The target is an AP2/ERF domain protein from Pontosvirinae. Its site is a mostly helical surface near the C-terminal end of the sequence shown, with hydrophobic side chains among charged and polar ones.

Target sequence: MSKLVCGVGVNDSDSPVCDCPYYTRWASMLNRCYGGRKVSHDDCEVCEDWKTFSNFKDWMKNQDWKHLELDKDLRVPNSRTYSPDTCMFIPQRINTMFVGMRTPRGKYPVGVRKLGGKRNKPYSASCFYEGKRTYLGSFTSPEEAAEAYLEHKQQLAYKEAVNTSNPLLRDALLKYINSGELKI

The starting design, a 63-residue helical minibinder: QSSKRTRQLRIFAEMLGMPVDEPENLDAAYEAVKERIEAKFSGKRRERLLAILRETYEAAKAQ

Modelled complex:
């Protein structure tokens, strides 16, 4: 019996998959869901059809995927399943805008830090985007800093929605902005 | 309450460099931004901006 990729995937390719971008993305997706270490609340699954490589490949061939990242969360917030109905390829800068907000890792909201020393406004907000960190201000409470962060993220999301030629991405970004999904 | 309902419209306007003064209500905010978009932009960029503005307005109106 042929080995399963990450315990679940069937590679039904008749040709070598070395340097195949479809296989690379497929295997990476399976590894995220079923590979070694998994993170609580970041657990995911892959729909049955996509456990077979050729089915995923057929879908991916019809996507604008070059230099883009597979994402399951922007179209259907909090989706646990990779599928044709939940996934799209998006720029990494948009992917990173949203991924870090799902599981808080520190004692303060995403984008918020407490500054050292004695200060009237000890909480700072900053946002990392397109390789740059932008300082958004200092505040008396972490909630005010978090609000400034959220407002800045929504301005960036509007900018991306205005500039993309992909109507599916535009609609997903506007849904995020208008529904308040992915809040801190 | 008026500032909460106009929040997303004001964020969009600020992204465009067109901040809206304390608008009295959602309809006033929408018309102010729409007029400024129509004055400043043309062609497909105007169409896209107005479509985004309209969707933002409709979402706020539904809440």
């Amino acid at each position: 019996m042929s080995k399963l990729v990450c315990g679940v995937g069937v590679n039904d390719s008749d040709s070598p998959v070395c340097d195949c971008p479809y296989y690379t993305r497929w295997a990476s997706m399976l590894n995220r869901c079923y590979g070694g270490r998994k993170v609580s609340h970041d657990d995911c699954e892959v729909c049955e059809d996509w456990k077979t490589f050729s089915n995923f490949k057929d879908w991916m061939k019809n996507q604008d995927w070059k230099h883009l990242e597979l994402d399951k969360d922007l179209r259907v917030p909090n989706s646990r399943t990779y599928s044709p109905d939940t996934c799209m390829f998006i720029p990494q800068r948009i992917n990173t805008m949203f991924v870090g907000m799902r599981t808080p890792r520190g004692k303060y909201p995403v984008g918020v830090r407490k500054l050292g020393g004695k200060r009237n406004k000890p909480y700072s907000a900053s946002c990392f985007y397109e390789g740059k960190r932008t300082y958004l201000g200092s505040f008396t409470s972490p909630e005010e800093a978090a609000e400034a962060y959220l407002e800045h993220k929504q301005q960036l999301a509007y900018k991306e929605a205005v500039n993309t030629s992909n109507p599916l991405l535009r609609d997903a970004l506007l849904k995020y902005i208008n529904s308040g999904e992915l809040k801190i | 309450q008026s500032s909460k309902r106009t929040r997303q419209l004001r964020i969009f306007a600020e992204m465009l460099g067109m901040p809206v003064d304390e608008p009295e209500n959602l309809d006033a905010a929408y018309e102010a931004v729409k007029e400024r978009i129509e004055a400043k932009f043309s062609g497909k960029r105007r169409e896209r901006l107005l479509a985004i503005l309209r969707e933002t307005y409709e979402a706020a109106k539904a809440q």

All structures and binding effects here are computed, with no experimental measurements behind them. Residues numbered above 100 belong to the target, and all others named belong to the binder.

What follows from mutating glutamine 63 to histidine, at the binder's tail, where there is no steady target contact?

Prediction: Binding is expected to improve, and this variant becomes the working design. His63 makes no lasting contact either, so the interface does not explain the gain.

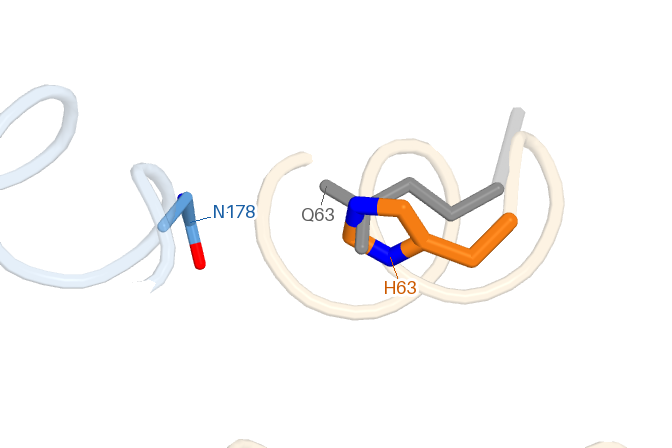
Glutamine 63 to histidine near target Asn178, with the old side chain gray, the new one orange and target residues blue. Only one of the repeated predictions is pictured each time, with dashes for its possible hydrogen bonds; the text counts only contacts that most of the models share.

Phe12, in helix 1, rests against the target's Tyr158. How does phenylalanine 12 to methionine fare?

Prediction: Predicted affinity decreases sharply, and no reliable bound arrangement emerges. A flexible chain probably cannot replace the broad, rigid ring against the tyrosine.

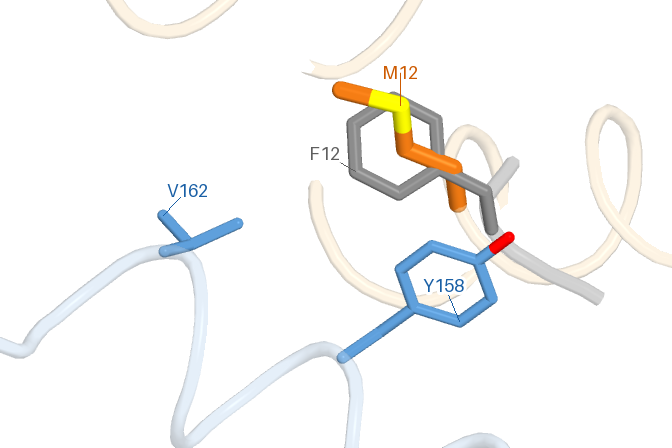
Phenylalanine 12 to methionine, beside target Tyr158 and Val162.

What about glutamine 8 to tryptophan, arginine 45 to tyrosine and isoleucine 52 to tyrosine together? Gln8 and Arg45 only graze the target, while Ile52, in helix 3, lies against Tyr158, Val162, Arg170 and Leu174.

Prediction: The combination is predicted to impair binding severely, leaving the binder's placement uncertain. Three large rings may crowd the interface, though none can be blamed individually.

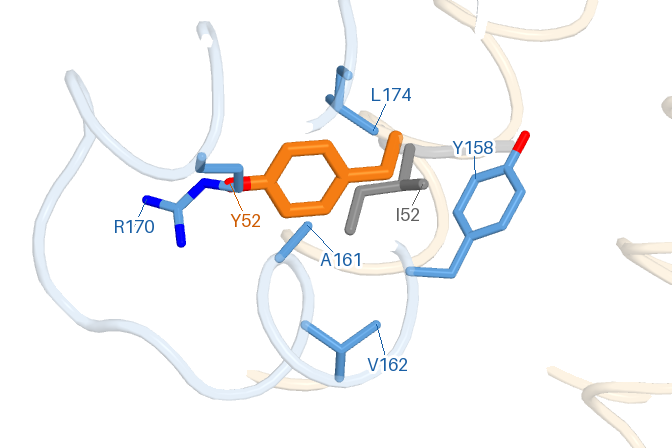
Isoleucine 52 to tyrosine, overlaid on the earlier pose among target Tyr158, Val162, Arg170 and Leu174.

Asn25 sits in a loop away from the target. Does asparagine 25 to aspartate matter?

Prediction: Predicted affinity decreases. Asp25 also stays clear of the target, and Arg45 gains a hydrogen bond to Asn163, so the contacts leave the loss unexplained.

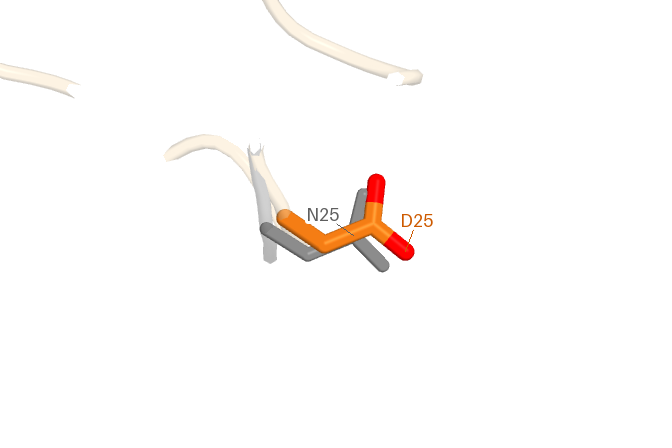
Asparagine 25 to aspartate, with no target residue close enough to draw.

In helix 1, Gln8 brushes Gln154, Tyr158, Ile177 and Asn178, and Ile11 nestles among Glu151, Gln154, Gln155 and Tyr158. What comes of glutamine 8 to methionine with isoleucine 11 to leucine?

Prediction: The pair is predicted to impair binding. Met8 settles against Gln154, Tyr158 and Ile177, but Leu11 misses Tyr158 and Met15 loses Gln155. The lost packing may outweigh the new.

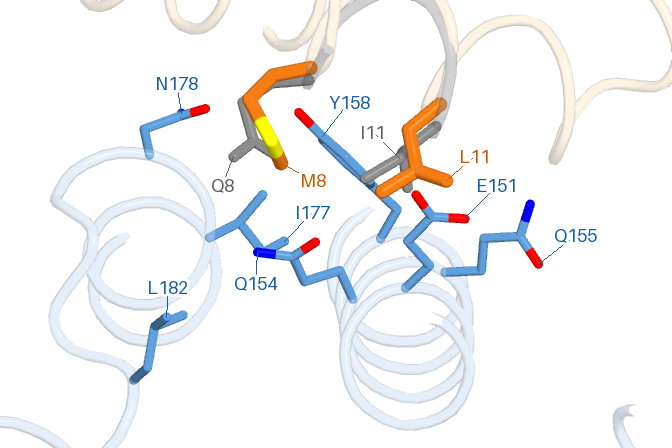
Isoleucine 11 to leucine and glutamine 8 to methionine, with target Glu151, Gln154, Gln155, Tyr158 and Ile177.

Glu14 hardly reaches the target's Gln155, and Arg36, in helix 2, has no steady target partner. What happens with glutamate 14 to glutamine and arginine 36 to phenylalanine?

Prediction: Predicted affinity increases, and both mutations join the working design. Gln14 hydrogen-bonds to Gln155, perhaps because an amide can donate as well as accept. Arg10 gains a salt bridge to Glu151, while hydrogen bonds link Gln8 to the Ile177 backbone and Arg45 to Asn163. The two mutations' shares cannot be separated.

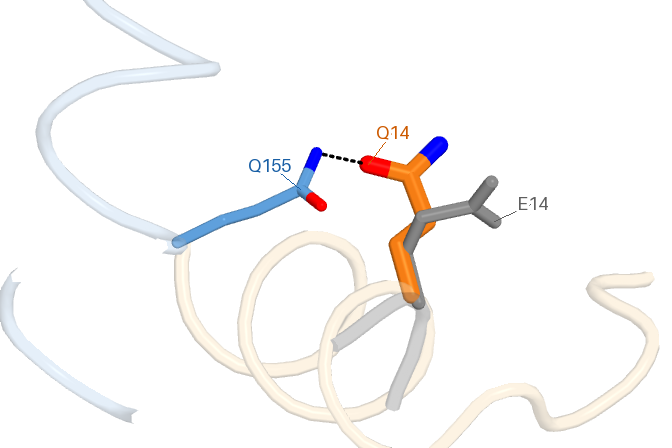
Glutamate 14 to glutamine, beside target Gln155.

Met15 stretches across the target's Gln155, Tyr158 and Lys159. What does methionine 15 to leucine do?

Prediction: Modelled affinity decreases steeply, with no dependable pose. Both residues are hydrophobic, which suggests that methionine's longer, unbranched shape is what suits this spot.

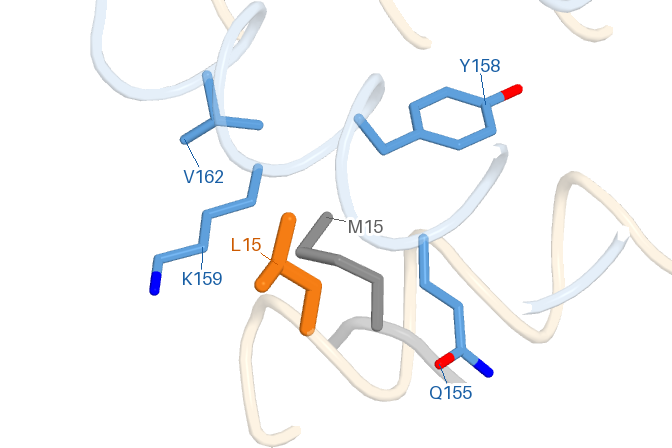
Methionine 15 to leucine, with target Gln155, Tyr158 and Lys159.

Arg7 pairs with Glu147 and hydrogen-bonds to Gln154, Arg10 pairs with Glu151, and Gln14 bonds to Gln155. What if we combine arginine 7 to lysine, arginine 10 to methionine and glutamine 14 to asparagine?

Prediction: This variant is predicted to impair binding greatly. Lys7 bridges both glutamates and Asn14 still bonds to Gln155, but Met10 holds no contact, and Gln8 switches from Ile177 to Asn178. Removing a positive charge beside an acidic patch may contribute.

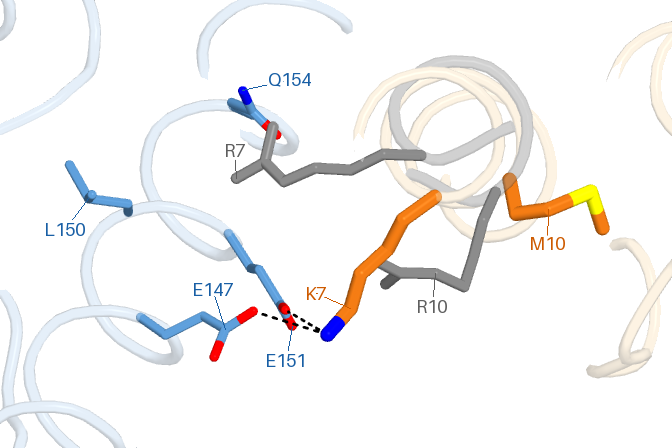
Arginine 7 to lysine and arginine 10 to methionine, near target Glu147, Glu151 and Gln154.

How about glutamine 8 to asparagine, glutamine 14 to glutamate and methionine 15 to isoleucine? The glutamines bond to the Ile177 backbone and Gln155 respectively, and Met15 covers Gln155, Tyr158 and Lys159.

Prediction: There is a large decrease in predicted affinity. Asn8 leans on Tyr158, Glu14 only skims Gln155, and Ile15 keeps just Lys159. Arg45 and Arg48 also lose contacts. Packing gained elsewhere apparently cannot offset the shorter reach and missing hydrogen bonds.

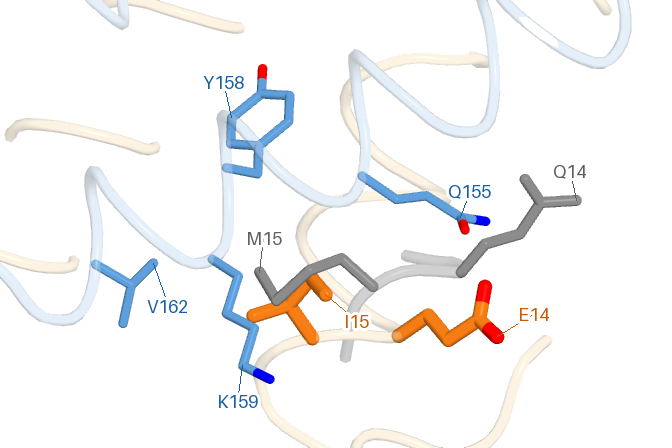
Methionine 15 to isoleucine and glutamine 14 to glutamate, with target Gln155, Tyr158 and Lys159.

With Arg7 engaging Glu147 and Gln154, and Gln14 engaging Gln155, what would you expect from arginine 7 to glutamate plus glutamine 14 to methionine?

Prediction: Computed affinity decreases greatly, and the binder cannot be placed with confidence. Glu7 would likely repel the target's glutamates, and methionine lacks the amide that bonded to Gln155.

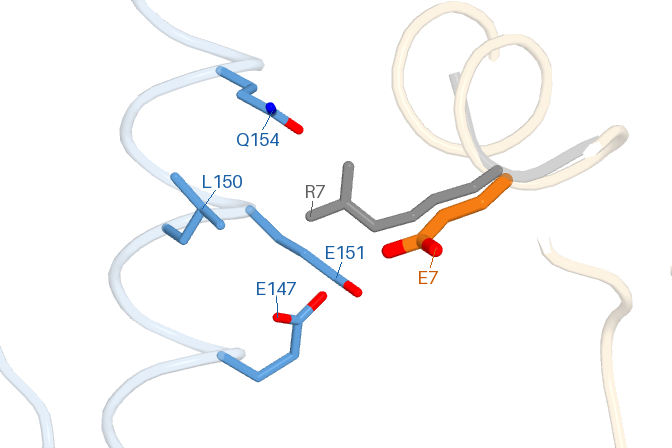
Arginine 7 to glutamate, overlaid on the earlier pose near target Glu147 and Glu151.

Arg48 bonds to the Val162 backbone and lies against Val162 and the like-charged Arg170. Thr56 bonds to Tyr158, and His63 has no steady partner. What follows from arginine 48 to threonine, threonine 56 to tryptophan and histidine 63 to glutamine?

Prediction: Together they are predicted to impair binding severely, and no convincing complex forms. Lost reach at 48, added bulk at 56 and the reversal at 63 could all contribute.

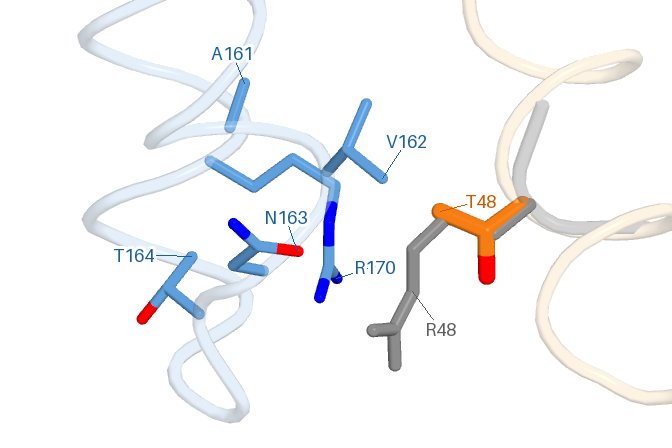
Arginine 48 to threonine, overlaid on the earlier pose beside target Val162 and Arg170.

What about arginine 7 to lysine, glutamate 55 to arginine and threonine 56 to isoleucine? Arg7 holds Glu147 and Gln154, Glu55 rests on Leu174 near the similarly negative Asp171, and Thr56 bonds to Tyr158.

Prediction: The set is predicted to improve binding, and the working design takes all three. Lys7 keeps the Glu147 salt bridge and touches Glu151, Arg55 pairs with Asp171 while retaining Leu174, and Ile56 packs against Tyr158. Gln8 trades its Ile177 bond for one to Tyr158, while Ile52 loses Tyr158 and Ala59 loses Asn178. Turning repulsion into attraction plausibly helps, though this variant alone cannot show it.

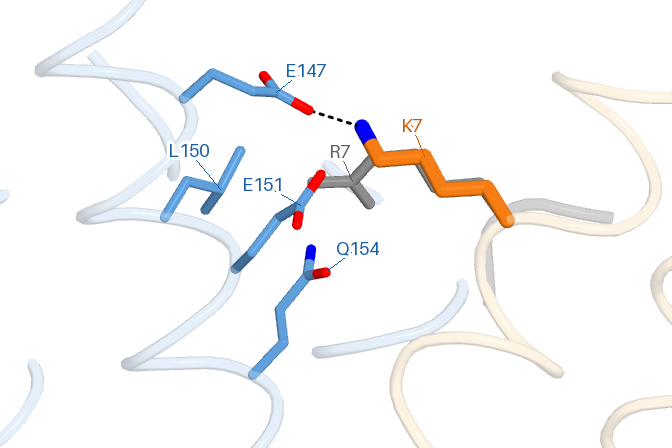
Arginine 7 to lysine, with target Glu147, Glu151 and Gln154.

Gln8 now bonds to Gln154 and Tyr158, and Ile11 touches both, along with Glu151 and Gln155. How does glutamine 8 to leucine with isoleucine 11 to tyrosine fare?

Prediction: Predicted affinity decreases sharply, without a trustworthy pose. Leucine cannot make those hydrogen bonds, and tyrosine may be too large for isoleucine's niche.

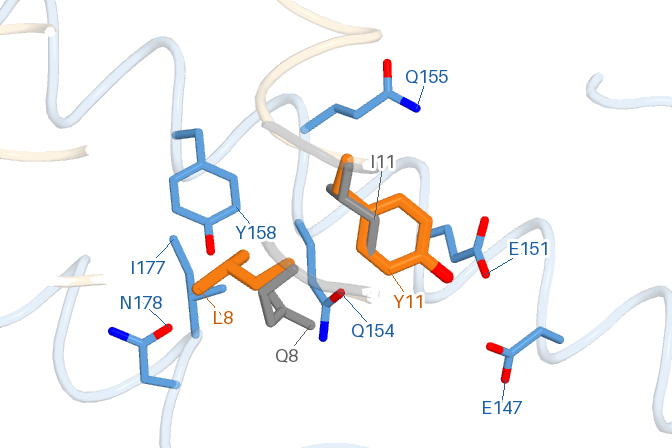
Isoleucine 11 to tyrosine and glutamine 8 to leucine, overlaid on the earlier pose with target Glu151, Gln154, Gln155 and Tyr158.

In helix 3, Leu49 meets Val162 and Ile56 meets Tyr158. What is the effect of leucine 49 to phenylalanine with isoleucine 56 to threonine?

Prediction: These mutations are expected to impair binding greatly. Phe49 still meets Val162, Thr56 bonds to Tyr158, and Ile52 and Ala59 regain their lost packing. However, Gln8 loses its bond to Tyr158 and Arg45 its bond to Asn163. Bulk at 49 or lost hydrophobic surface at 56 could be responsible.

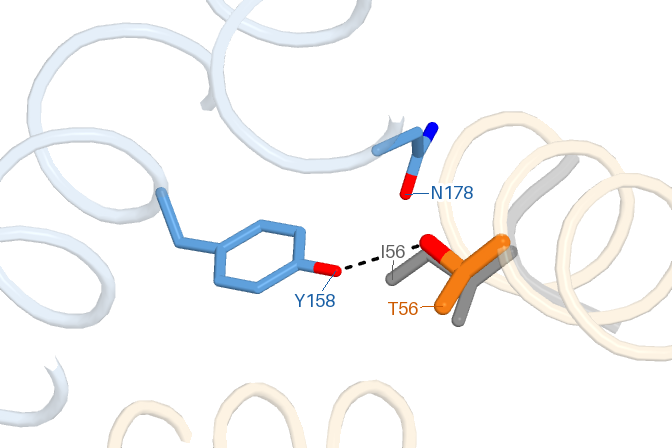
Isoleucine 56 to threonine, with target Tyr158 and Asn178.

Ile11 and Met15, a helical turn apart, both press on Gln155 and Tyr158. What happens with isoleucine 11 to tyrosine and methionine 15 to isoleucine?

Prediction: Modelled affinity decreases heavily, and the docking is uncertain. As with the other substitutions at these positions, a close requirement for shape seems likely.

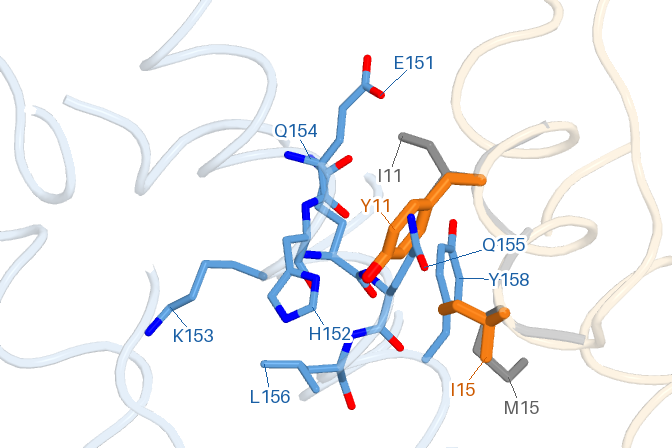
Isoleucine 11 to tyrosine and methionine 15 to isoleucine, overlaid on the earlier pose with target Glu151, Gln155 and Tyr158.

Met15 spans Gln155, Tyr158 and Lys159, while Arg48 contacts Val162 and Arg170. Where do methionine 15 to glutamate and arginine 48 to tryptophan lead?

Prediction: They are predicted to impair binding severely, with no reliable placement. Glutamate probably buries charge where nonpolar packing is needed, and tryptophan may not reproduce arginine's bond to the target backbone.

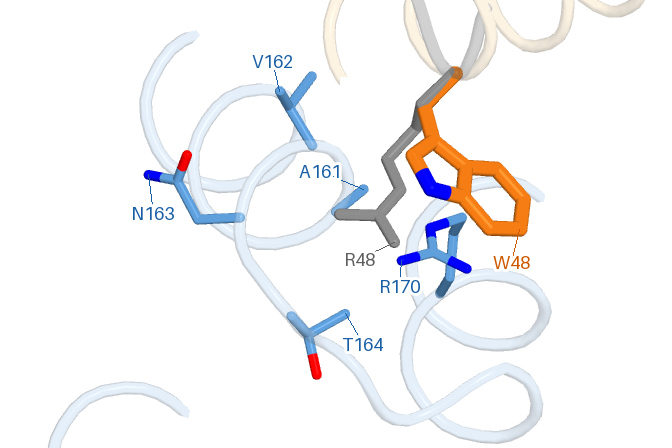
Arginine 48 to tryptophan, overlaid on the earlier pose near target Val162 and Arg170.

Arg55 pairs with Asp171 and rests on Leu174. What does arginine 55 to glutamate do by itself?

Prediction: Predicted affinity decreases greatly. Glu55 puts negative charge beside Asp171 and no longer packs against Leu174, while Lys7 slips from Glu151. This single change supports the inference that charge matching matters at 55.

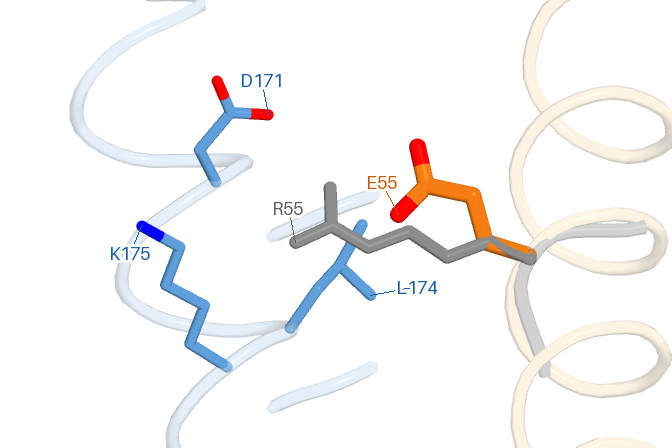
Arginine 55 to glutamate, with target Asp171, Leu174 and Lys175.

The best design overall is therefore the working design carrying Lys7, Gln14, Phe36, Arg55, Ile56 and His63, with predicted binding far better than the starting design's.

Final sequence: QSSKRTKQLRIFAQMLGMPVDEPENLDAAYEAVKEFIEAKFSGKRRERLLAILRRIYEAAKAH

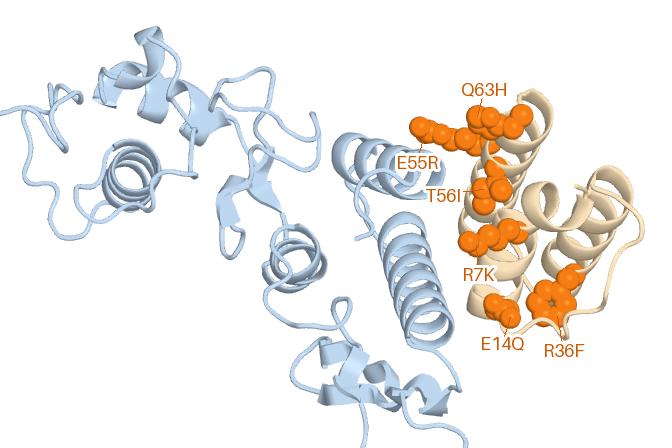
The final complex, with the target pale blue, the binder pale orange and side chains that differ from the start as orange spheres.

So what does this target want? The predictions favor a closely fitted hydrophobic centre, with the binder's Ile11, aromatic Phe12, unbranched Met15 and Ile56 around the target's Tyr158, and aliphatic Leu49 and Ile52 covering Val162. At the edges they favor positive charge: Lys7 and Arg10 facing Glu147 and Glu151, and Arg55 facing Asp171. Glutamines at 8 and 14 and arginines at 45 and 48 supply hydrogen bonds.

The interface evidence is clearest at 12, 15 and 55, each changed alone, while the other preferences rest on combined mutations or modelled contacts. The predictions disfavor acidic side chains opposite the target's acidic ones, extra bulky rings in the interface, and even conservative swaps that reshape the packing along helix 1.